# Substitutions in a minibinder against a CinA family protein

The target is a CinA family protein from Chitinophagaceae.

Target sequence: MHPIVKQENNMNQFSDSVLQDIGSLLLSKQETISVAESVTSGLLQFGISCIKDASKFFQGGITAYNIAQKYAHLKVEPIHALEVNCVSQKVATEMSLEVCERFKSDWGVAVTGYASPVPESDNKTFAYFSISVHGKLVEAGQLNSSKENPADVQHDFAAAIFERLRSTIIAHKSEKV

Starting binder sequence: MKLKLNPGDSPAQRRRKRRFSRQAFQLLGALKKETGDSPELRDLQRRIKEHAKRKGMTDEQVEDVFDDFEDRYPNQ

A model of the two together, with the target as the first chain:
Amino acid sequence: MHPIVKQENNMNQFSDSVLQDIGSLLLSKQETISVAESVTSGLLQFGISCIKDASKFFQGGITAYNIAQKYAHLKVEPIHALEVNCVSQKVATEMSLEVCERFKSDWGVAVTGYASPVPESDNKTFAYFSISVHGKLVEAGQLNSSKENPADVQHDFAAAIFERLRSTIIAHKSEKV
Amino acid sequence: MKLKLNPGDSPAQRRRKRRFSRQAFQLLGALKKETGDSPELRDLQRRIKEHAKRKGMTDEQVEDVFDDFEDRYPNQ
């Protein structure tokens, strides 16, 4: 009756070629990844879990949906987080660095933002993401969406992050000495 | 939880004070459950009070939030 989670139809929610490229790149480098989410509410974790052989490179992830959980589990600095309502490039970067330590992964990806217009966002939707590897920030930025439905905004954020992650892994060169 | 509000506060000021109260309770409550009454908890309380005053809350408004926190999470 209902397709199971790993059927090809579920992969059409995110680009299958982008996701499978991420998996192939991580496997070829023998590297692992973890994710720290807020606004995307598990969409990054879900997308990565749909990649073939994900258990070989996906260490796991966490959704930290308020300031206390970001502080407790991801060591997000609480005074800055209070000032920015947990939404800033700095918060995303701290999340991406700490998720690597928490799950002992090479790569860490994080996102925090607004999928619904609220006064704190000046009634806009946007998010910040960060990609870190081996203790260094290597990609960061702000994401936008023209969608009105919050779930579609969340999906746009996750999809954009997967595109950026693929590009970043391709561009990241091993240190050669 | 209800924060005492000044009659002259604008709608935006009232919204900011309520958000501060919720977030401060979340932070301090979670830390108190993890560490108890610890130097880390006391330092975080002090830093949050200083932050709130820098953002324009009066001493009385800040102390009202922390009095409510003490009532809800008494020393154990």

All structures and outcomes here come from computation, and none has been measured experimentally.

## Helix 1 and the polar contacts

Variant p.Pro11Ala is predicted to be affinity-preserving. Position 11 lies in binder helix 1, where neither proline nor alanine makes a lasting contact with the target. Alanine generally suits a helix better, but no benefit is apparent, and the starting design remains the incumbent.

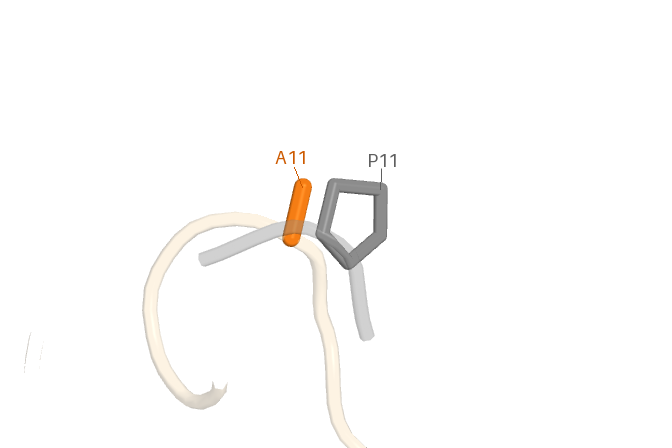
The site of p.Pro11Ala, with the old side chain in gray and the new one in orange; target residues, blue in the close-ups, are too distant to be drawn here. Only one of the repeated predictions is pictured each time, with dashes for its possible hydrogen bonds; the text counts only contacts that most of the models share.

With p.Arg15Asn/p.Arg19Glu/p.Lys55Ile installed, the binder is expected to match the incumbent. In helix 1, Arg15 rests against target Pro119, whereas Asn15 only grazes that loop. Arg19 lies against target Asn85 and Glu120, while Glu19 puts a negative charge beside the acidic Glu120. In helix 2, Ile55 gives up the lysine's salt bridge to target Glu83. Binder Phe20 also takes up contact with target Leu82, as binder Leu27 loses both that residue and Pro78. These charged contacts may contribute little in the starting design, or the repacking may offset their loss. The substitutions are not retained.

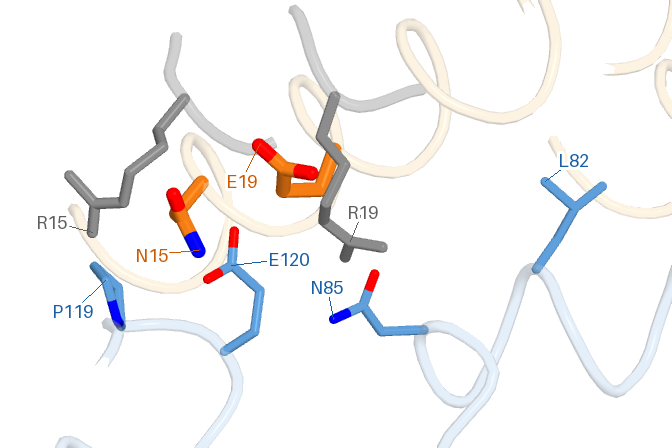
The p.Arg19Glu and p.Arg15Asn substitutions, with target Leu82, Asn85, Pro119 and Glu120.

If p.Leu27Phe is made, binding to the target is likely to be poorer. Leu27, in binder helix 1, fits among target Ile67, Tyr71, Pro78 and Leu82, a largely hydrophobic patch. Phenylalanine reaches target Ala68 but loses Leu82. Binder His51 gains a hydrogen bond to target Glu83, yet binder Arg15, Arg19 and Gln23 lose their packing against target Pro119, Asn85 and Ile67, respectively. The larger, flat ring probably alters how the helix sits.

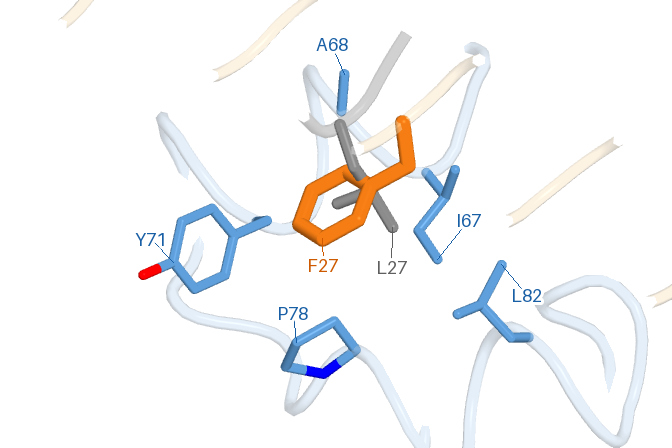
The p.Leu27Phe substitution among target Ile67, Ala68, Tyr71, Pro78 and Leu82.

If p.Arg19Glu/p.Gln23Arg/p.Leu31Trp is tested, it should come out far behind the incumbent, according to the prediction. All three positions lie in helix 1. In the incumbent, Arg19 meets target Asn85 and Glu120, Gln23 touches target Ile67 and Leu82 while hydrogen-bonding to Asn85, and Leu31 has no stable partner. The variant cannot be placed reliably on the target, so its contacts are unknown. Because Glu19 is tolerated in the earlier combination, suspicion falls more on the larger side chains at 23 and 31, although neither is isolated.

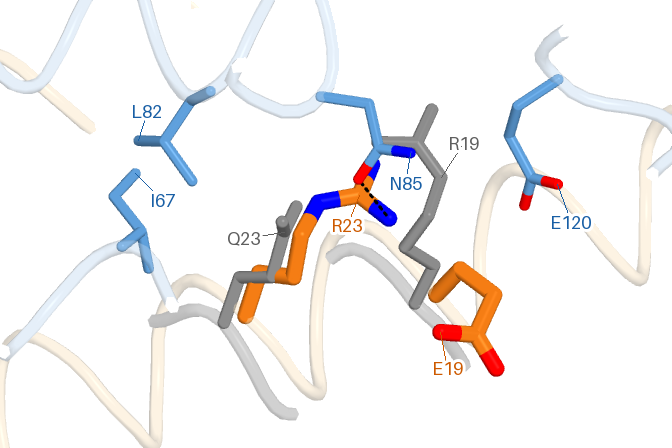
The p.Gln23Arg and p.Arg19Glu substitutions, with target Ile67, Leu82, Asn85 and Glu120.

## Helix 2 and the flanking positions

For p.Ile48Trp, the computed binding is much weaker than that of the incumbent. Ile48, in binder helix 2, sits against target Leu82, and tryptophan keeps this contact. The contacts therefore do not explain the drop, though the bulky indole may be hard to accommodate.

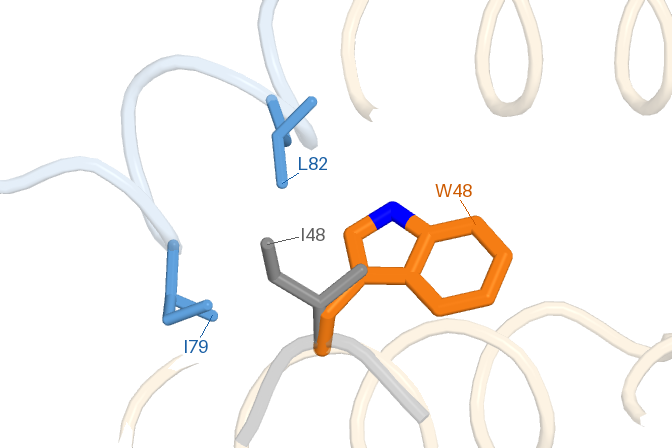
The p.Ile48Trp substitution beside target Ile79 and Leu82.

Variant p.Arg15Tyr/p.Arg19Thr/p.Arg47Tyr is predicted to be strongly affinity-lowering. Tyr15 and Thr19 lose the arginines' contacts with target Pro119, Asn85 and Glu120. In helix 2, Arg47 forms a salt bridge with target Glu77 and lies along Ile79. Tyr47 replaces the bridge with a hydrogen bond and lies against Glu77, Pro78 and Ile79.

The binder also shifts on the target. Its Gln26, Leu27 and Leu31 gain target Leu82, Ile79 and Ala68, respectively, while its Gln23 loses Ile67 and Asn85 and its Gln26 loses Asn66. Removing three arginines that face a surface bearing glutamates may loosen the original arrangement, but their separate contributions are unresolved.

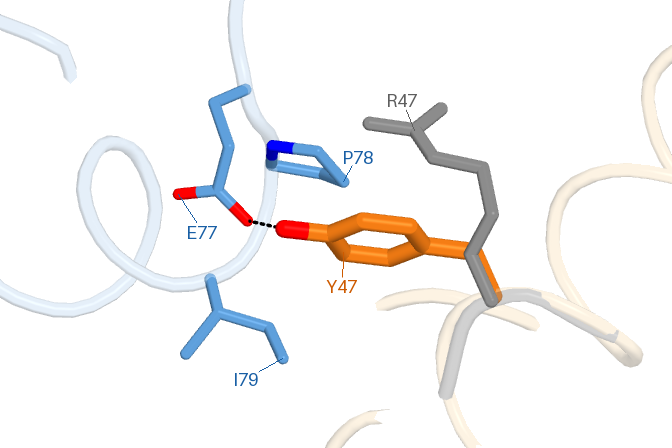
The p.Arg47Tyr substitution with target Glu77, Pro78 and Ile79, showing the old binder overlaid on the new pose.

With p.Glu40Arg installed, the model suggests an equivalent binder. Glu40, in helix 2, hydrogen-bonds to target Tyr71, which Arg40 merely brushes. Tolerance of both the charge reversal and the lost bond suggests that this contact matters little. The incumbent keeps its glutamate.

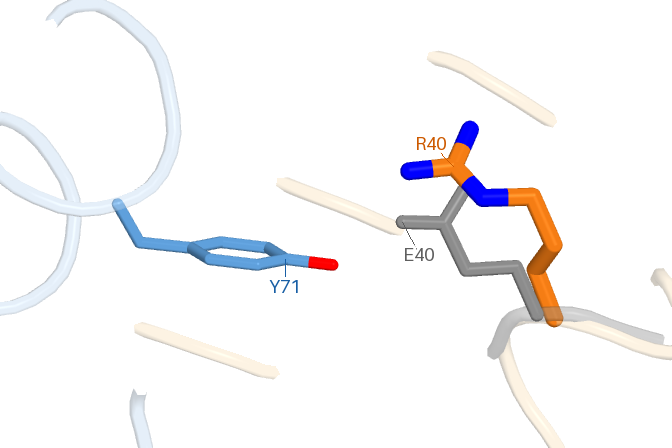
The p.Glu40Arg substitution near target Tyr71.

## The surface around target Tyr71 and Leu82

If p.Gln23Phe/p.Gln26Leu/p.Leu27Phe is made, predicted binding is far poorer, and no dependable complex emerges. In helix 1, the substitutions remove the Gln23 amide that bonds to target Asn85, the Gln26 amide next to target Asn66, and the leucine in the hydrophobic patch. Phe27 is already unfavorable alone, and placing nonpolar side chains opposite the two asparagines may add to the cost.

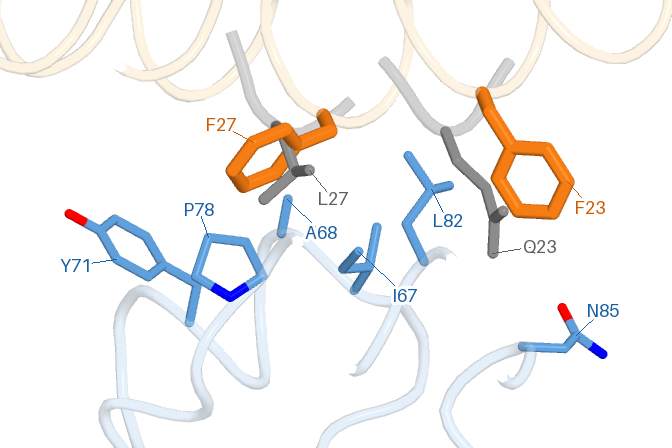
The p.Leu27Phe and p.Gln23Phe substitutions, with target Ile67, Ala68, Tyr71, Pro78, Leu82 and Asn85.

If p.Leu31Tyr is tested, it is expected to trail the incumbent by a wide margin. Leu31, in helix 1, has no persistent target contact at this stage, whereas Tyr31 reaches target Tyr71. However, binder Leu27 loses target Ile67 and Leu82, and the hydrogen bond from binder Glu40 to Tyr71 disappears. The new ring appears to gain its contact at the expense of more central packing, a reading also compatible with the earlier Trp31 combination.

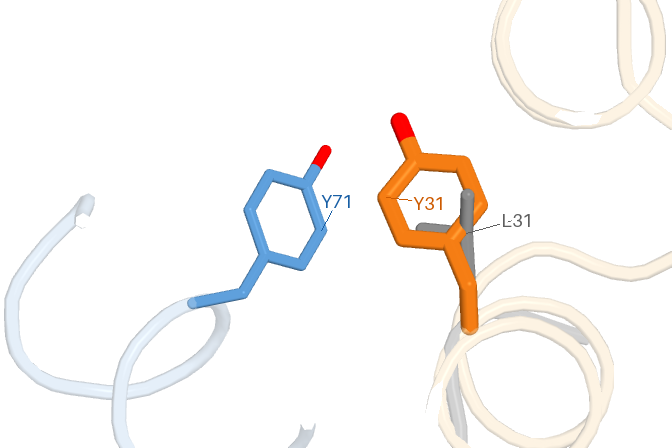
The p.Leu31Tyr substitution beside target Tyr71.

For p.Phe20Leu, binding is modelled as stronger than that of the incumbent. Phe20, in helix 1, does not consistently engage the target in the starting design, but Leu20 settles against target Leu82. The smaller, branched side chain probably fits this aliphatic neighbor more easily than a rigid ring does. This variant becomes the incumbent.

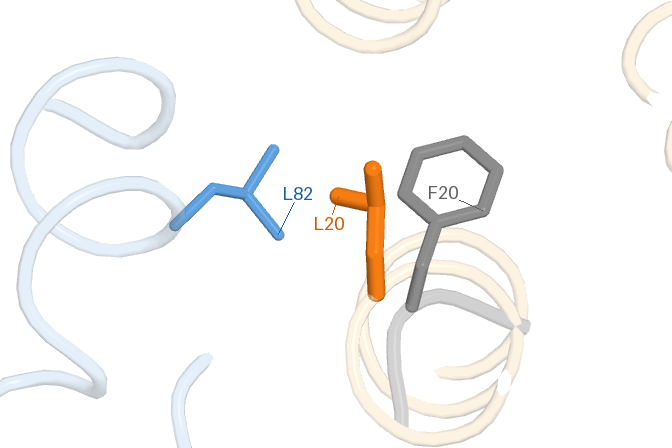
The p.Phe20Leu substitution beside target Leu82.

Variant p.Ala24Val/p.Leu27Thr/p.Lys55Arg is computed to be strongly affinity-lowering. In the incumbent, Ala24 just reaches target Leu82, Leu27 occupies the hydrophobic patch, and Lys55 pairs with target Glu83. No trustworthy binding geometry is obtained for the variant. Arginine preserves the charge at 55, so likelier causes are the short, polar threonine at 27 or added bulk at 24. Both new helix 1 residues are also β-branched, which helices tend to disfavor.

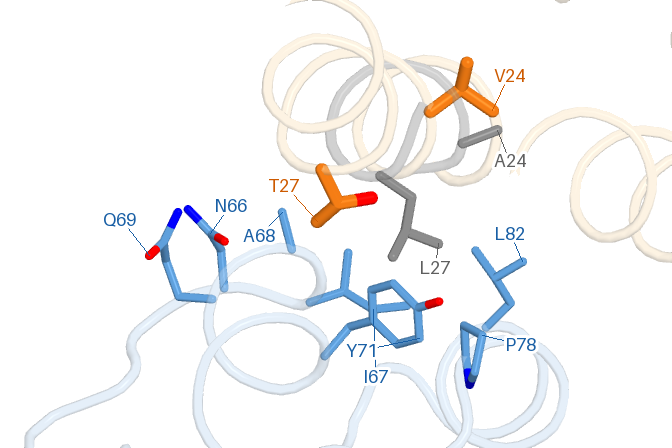
The p.Leu27Thr and p.Ala24Val substitutions, overlaid on the earlier design's pose, with target residues including Ile67, Tyr71, Pro78 and Leu82.

With p.Leu27Val/p.Leu44Glu/p.Lys55Asn installed, the prediction is for a greatly inferior binder, again without a well-defined placement. Valine shortens the side chain serving the hydrophobic patch, glutamate introduces a charge where helix 2's Leu44 meets target Pro78, and asparagine cannot form the salt bridge to target Glu83. An earlier variant tolerates losing that bridge, which points tentatively to the two leucine replacements.

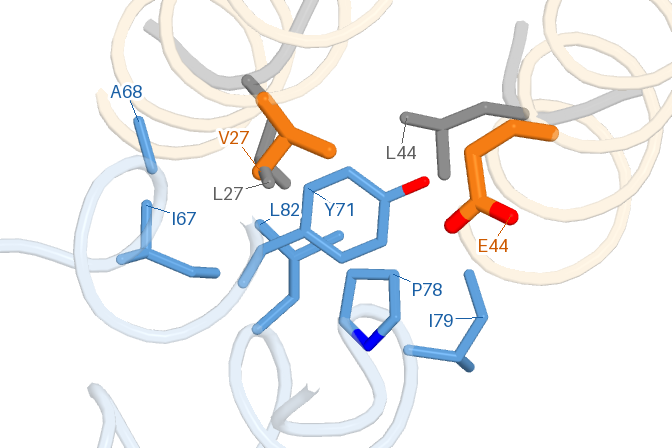
The p.Leu27Val and p.Leu44Glu substitutions, with target Ile67, Ala68, Tyr71, Pro78, Ile79 and Leu82.

If p.Leu44Phe is made, binding is predicted to be much poorer. Phenylalanine retains the leucine's contact with target Pro78, but binder Leu20 loses target Leu82 and binder His51 loses target Ile79. Hydrophobicity alone seems insufficient at 44, where the larger ring may disturb packing along both helices.

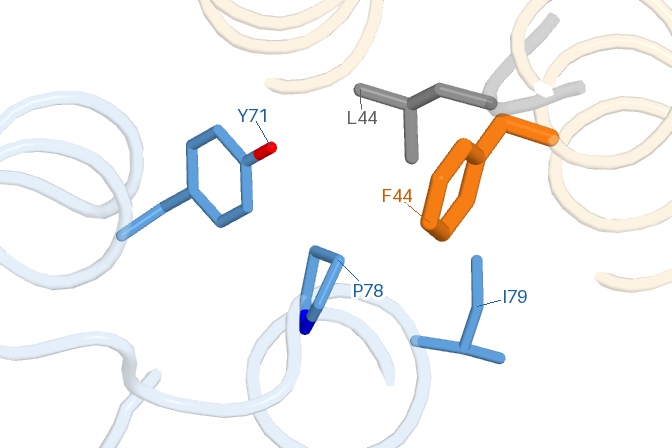
The p.Leu44Phe substitution with target Tyr71, Pro78 and Ile79.

If p.Ala30Ile/p.His51Phe/p.Ala52Leu is tested, it should finish ahead of the incumbent in predicted binding. In helix 1, Ala30 scarcely reaches target Ala68, whereas Ile30 covers both Ala68 and Ala72. In helix 2, Phe51 keeps the histidine's contacts with target Ile79, Leu82 and Glu83, while presenting a less polar ring to the two aliphatic residues. Position 52 has no regular target contact before or after. The hydrogen bond from binder Glu40 to target Tyr71 is lost, consistent with its being dispensable. Greater hydrophobic burial is a plausible explanation, though no single substitution can be credited. All three enter the incumbent.

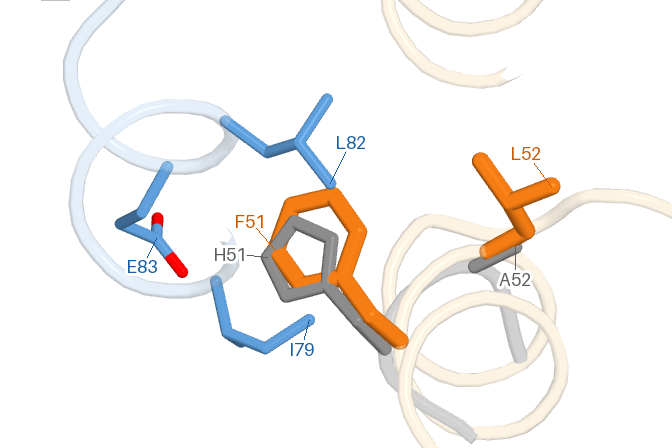
The p.His51Phe and p.Ala52Leu substitutions, with target Ile79, Leu82 and Glu83.

## Binder helices 1 and 3

For p.Arg16Met/p.Ser21Ala/p.Glu63Gln, computed binding is stronger than that of the incumbent. Positions 16 and 21 lie in helix 1 and position 63 in helix 3. None holds a lasting target contact with either side chain, so direct contacts do not account for the gain. An effect on the binder's own fold is possible, since alanine favors helices more than serine does. All three substitutions are carried forward.

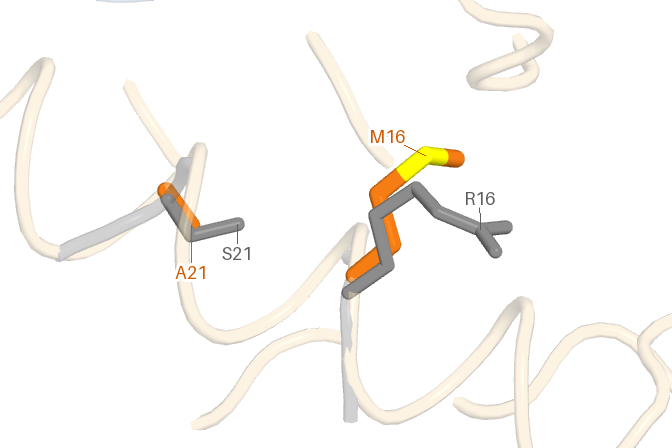
The p.Arg16Met and p.Ser21Ala substitutions, with no target residue near enough to be shown.

Variant p.Leu27Asp is predicted to be severely affinity-lowering. Aspartate keeps target Ile67 but loses Tyr71, Pro78 and Leu82. Although binder Gln23 gains contact with Leu82, binder Arg15 loses target Pro119 and the salt bridge it now makes to Glu120, and binder Arg19 loses target Asn85. A short, charged side chain is probably unable to fill this nonpolar site and costly to bury there. Together with the other replacements at 27, this suggests a need for both leucine's shape and its hydrophobicity.

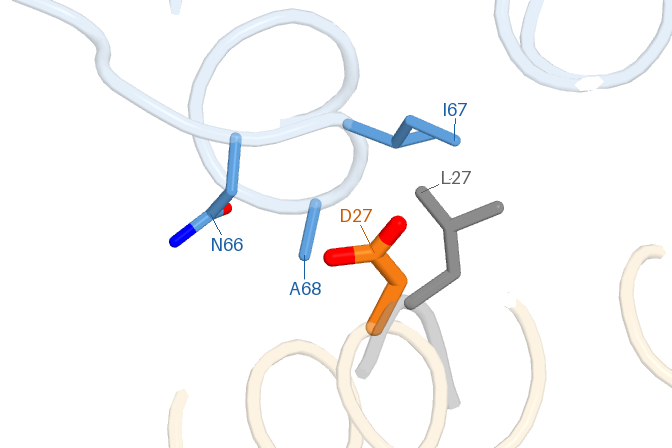
The p.Leu27Asp substitution with target Asn66, Ile67 and Ala68, showing the old binder overlaid on the new pose.

With p.Arg19Tyr installed, the binder is expected to be inferior. In the incumbent, Arg19 lies against target Asn85 and Glu120 and forms a salt bridge with the latter. Tyrosine touches both and hydrogen-bonds to Asn85, but the bridge is gone. Binder Gln23 also loses its own bond to Asn85, and binder Leu20 loses target Leu82. Since Glu19 is tolerated in an earlier combination, the cost may reflect this disturbance of neighbors as much as the missing positive charge.

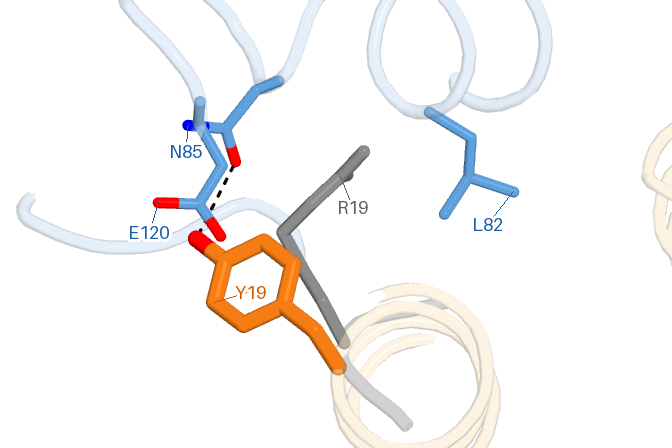
The p.Arg19Tyr substitution with target Leu82, Asn85 and Glu120.

## The assembled interface

The best design overall carries p.Arg16Met/p.Phe20Leu/p.Ser21Ala/p.Ala30Ile/p.His51Phe/p.Ala52Leu/p.Glu63Gln. Its predicted binding is far better than that of the starting design, and its interface is modelled with confidence.

Final binder sequence: MKLKLNPGDSPAQRRMKRRLARQAFQLLGILKKETGDSPELRDLQRRIKEFLKRKGMTDEQVQDVFDDFEDRYPNQ

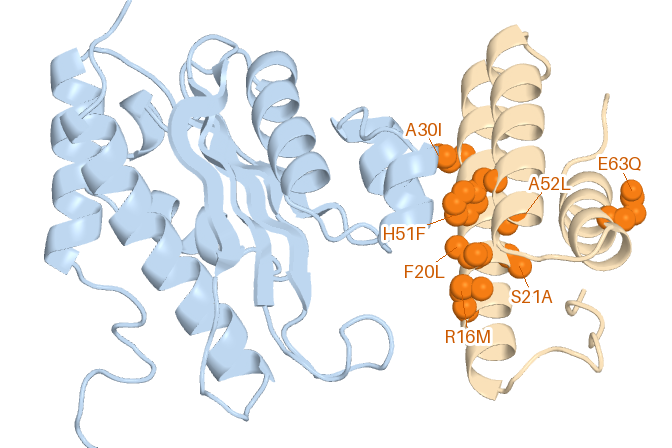
The final complex, with the target in pale blue, the binder in pale orange and side chains that differ from the start as orange spheres.

The predictions favor a closely fitted hydrophobic center, with binder Leu27 among target Ile67, Tyr71, Pro78 and Leu82. Around it, they favor mid-sized aliphatic side chains: Leu20 against target Leu82, Leu31 against Tyr71, Leu44 against Tyr71 and Pro78, and isoleucine retained at 48. Binder Ile30, over target Ala68, Tyr71 and Ala72, and binder Phe51, over Ile79, Leu82 and Glu83, extend this surface, although their support comes only from a combined variant.

At the rim, the favored design offers polar and positive groups. Binder Gln23 hydrogen-bonds to target Asn85, while salt bridges join binder Arg15 and Arg19 to target Glu120, binder Arg47 to Glu77, and binder Arg54 and Lys55 to Glu83. Some rim contacts appear negotiable, particularly those from positions 40 and 55.

The predictions disfavor aromatic replacements at binder positions 19, 27, 31, 44 and 48, and a short or charged residue at 27. They favor added contact only where it leaves the existing packing around target Leu82 and its neighbors intact.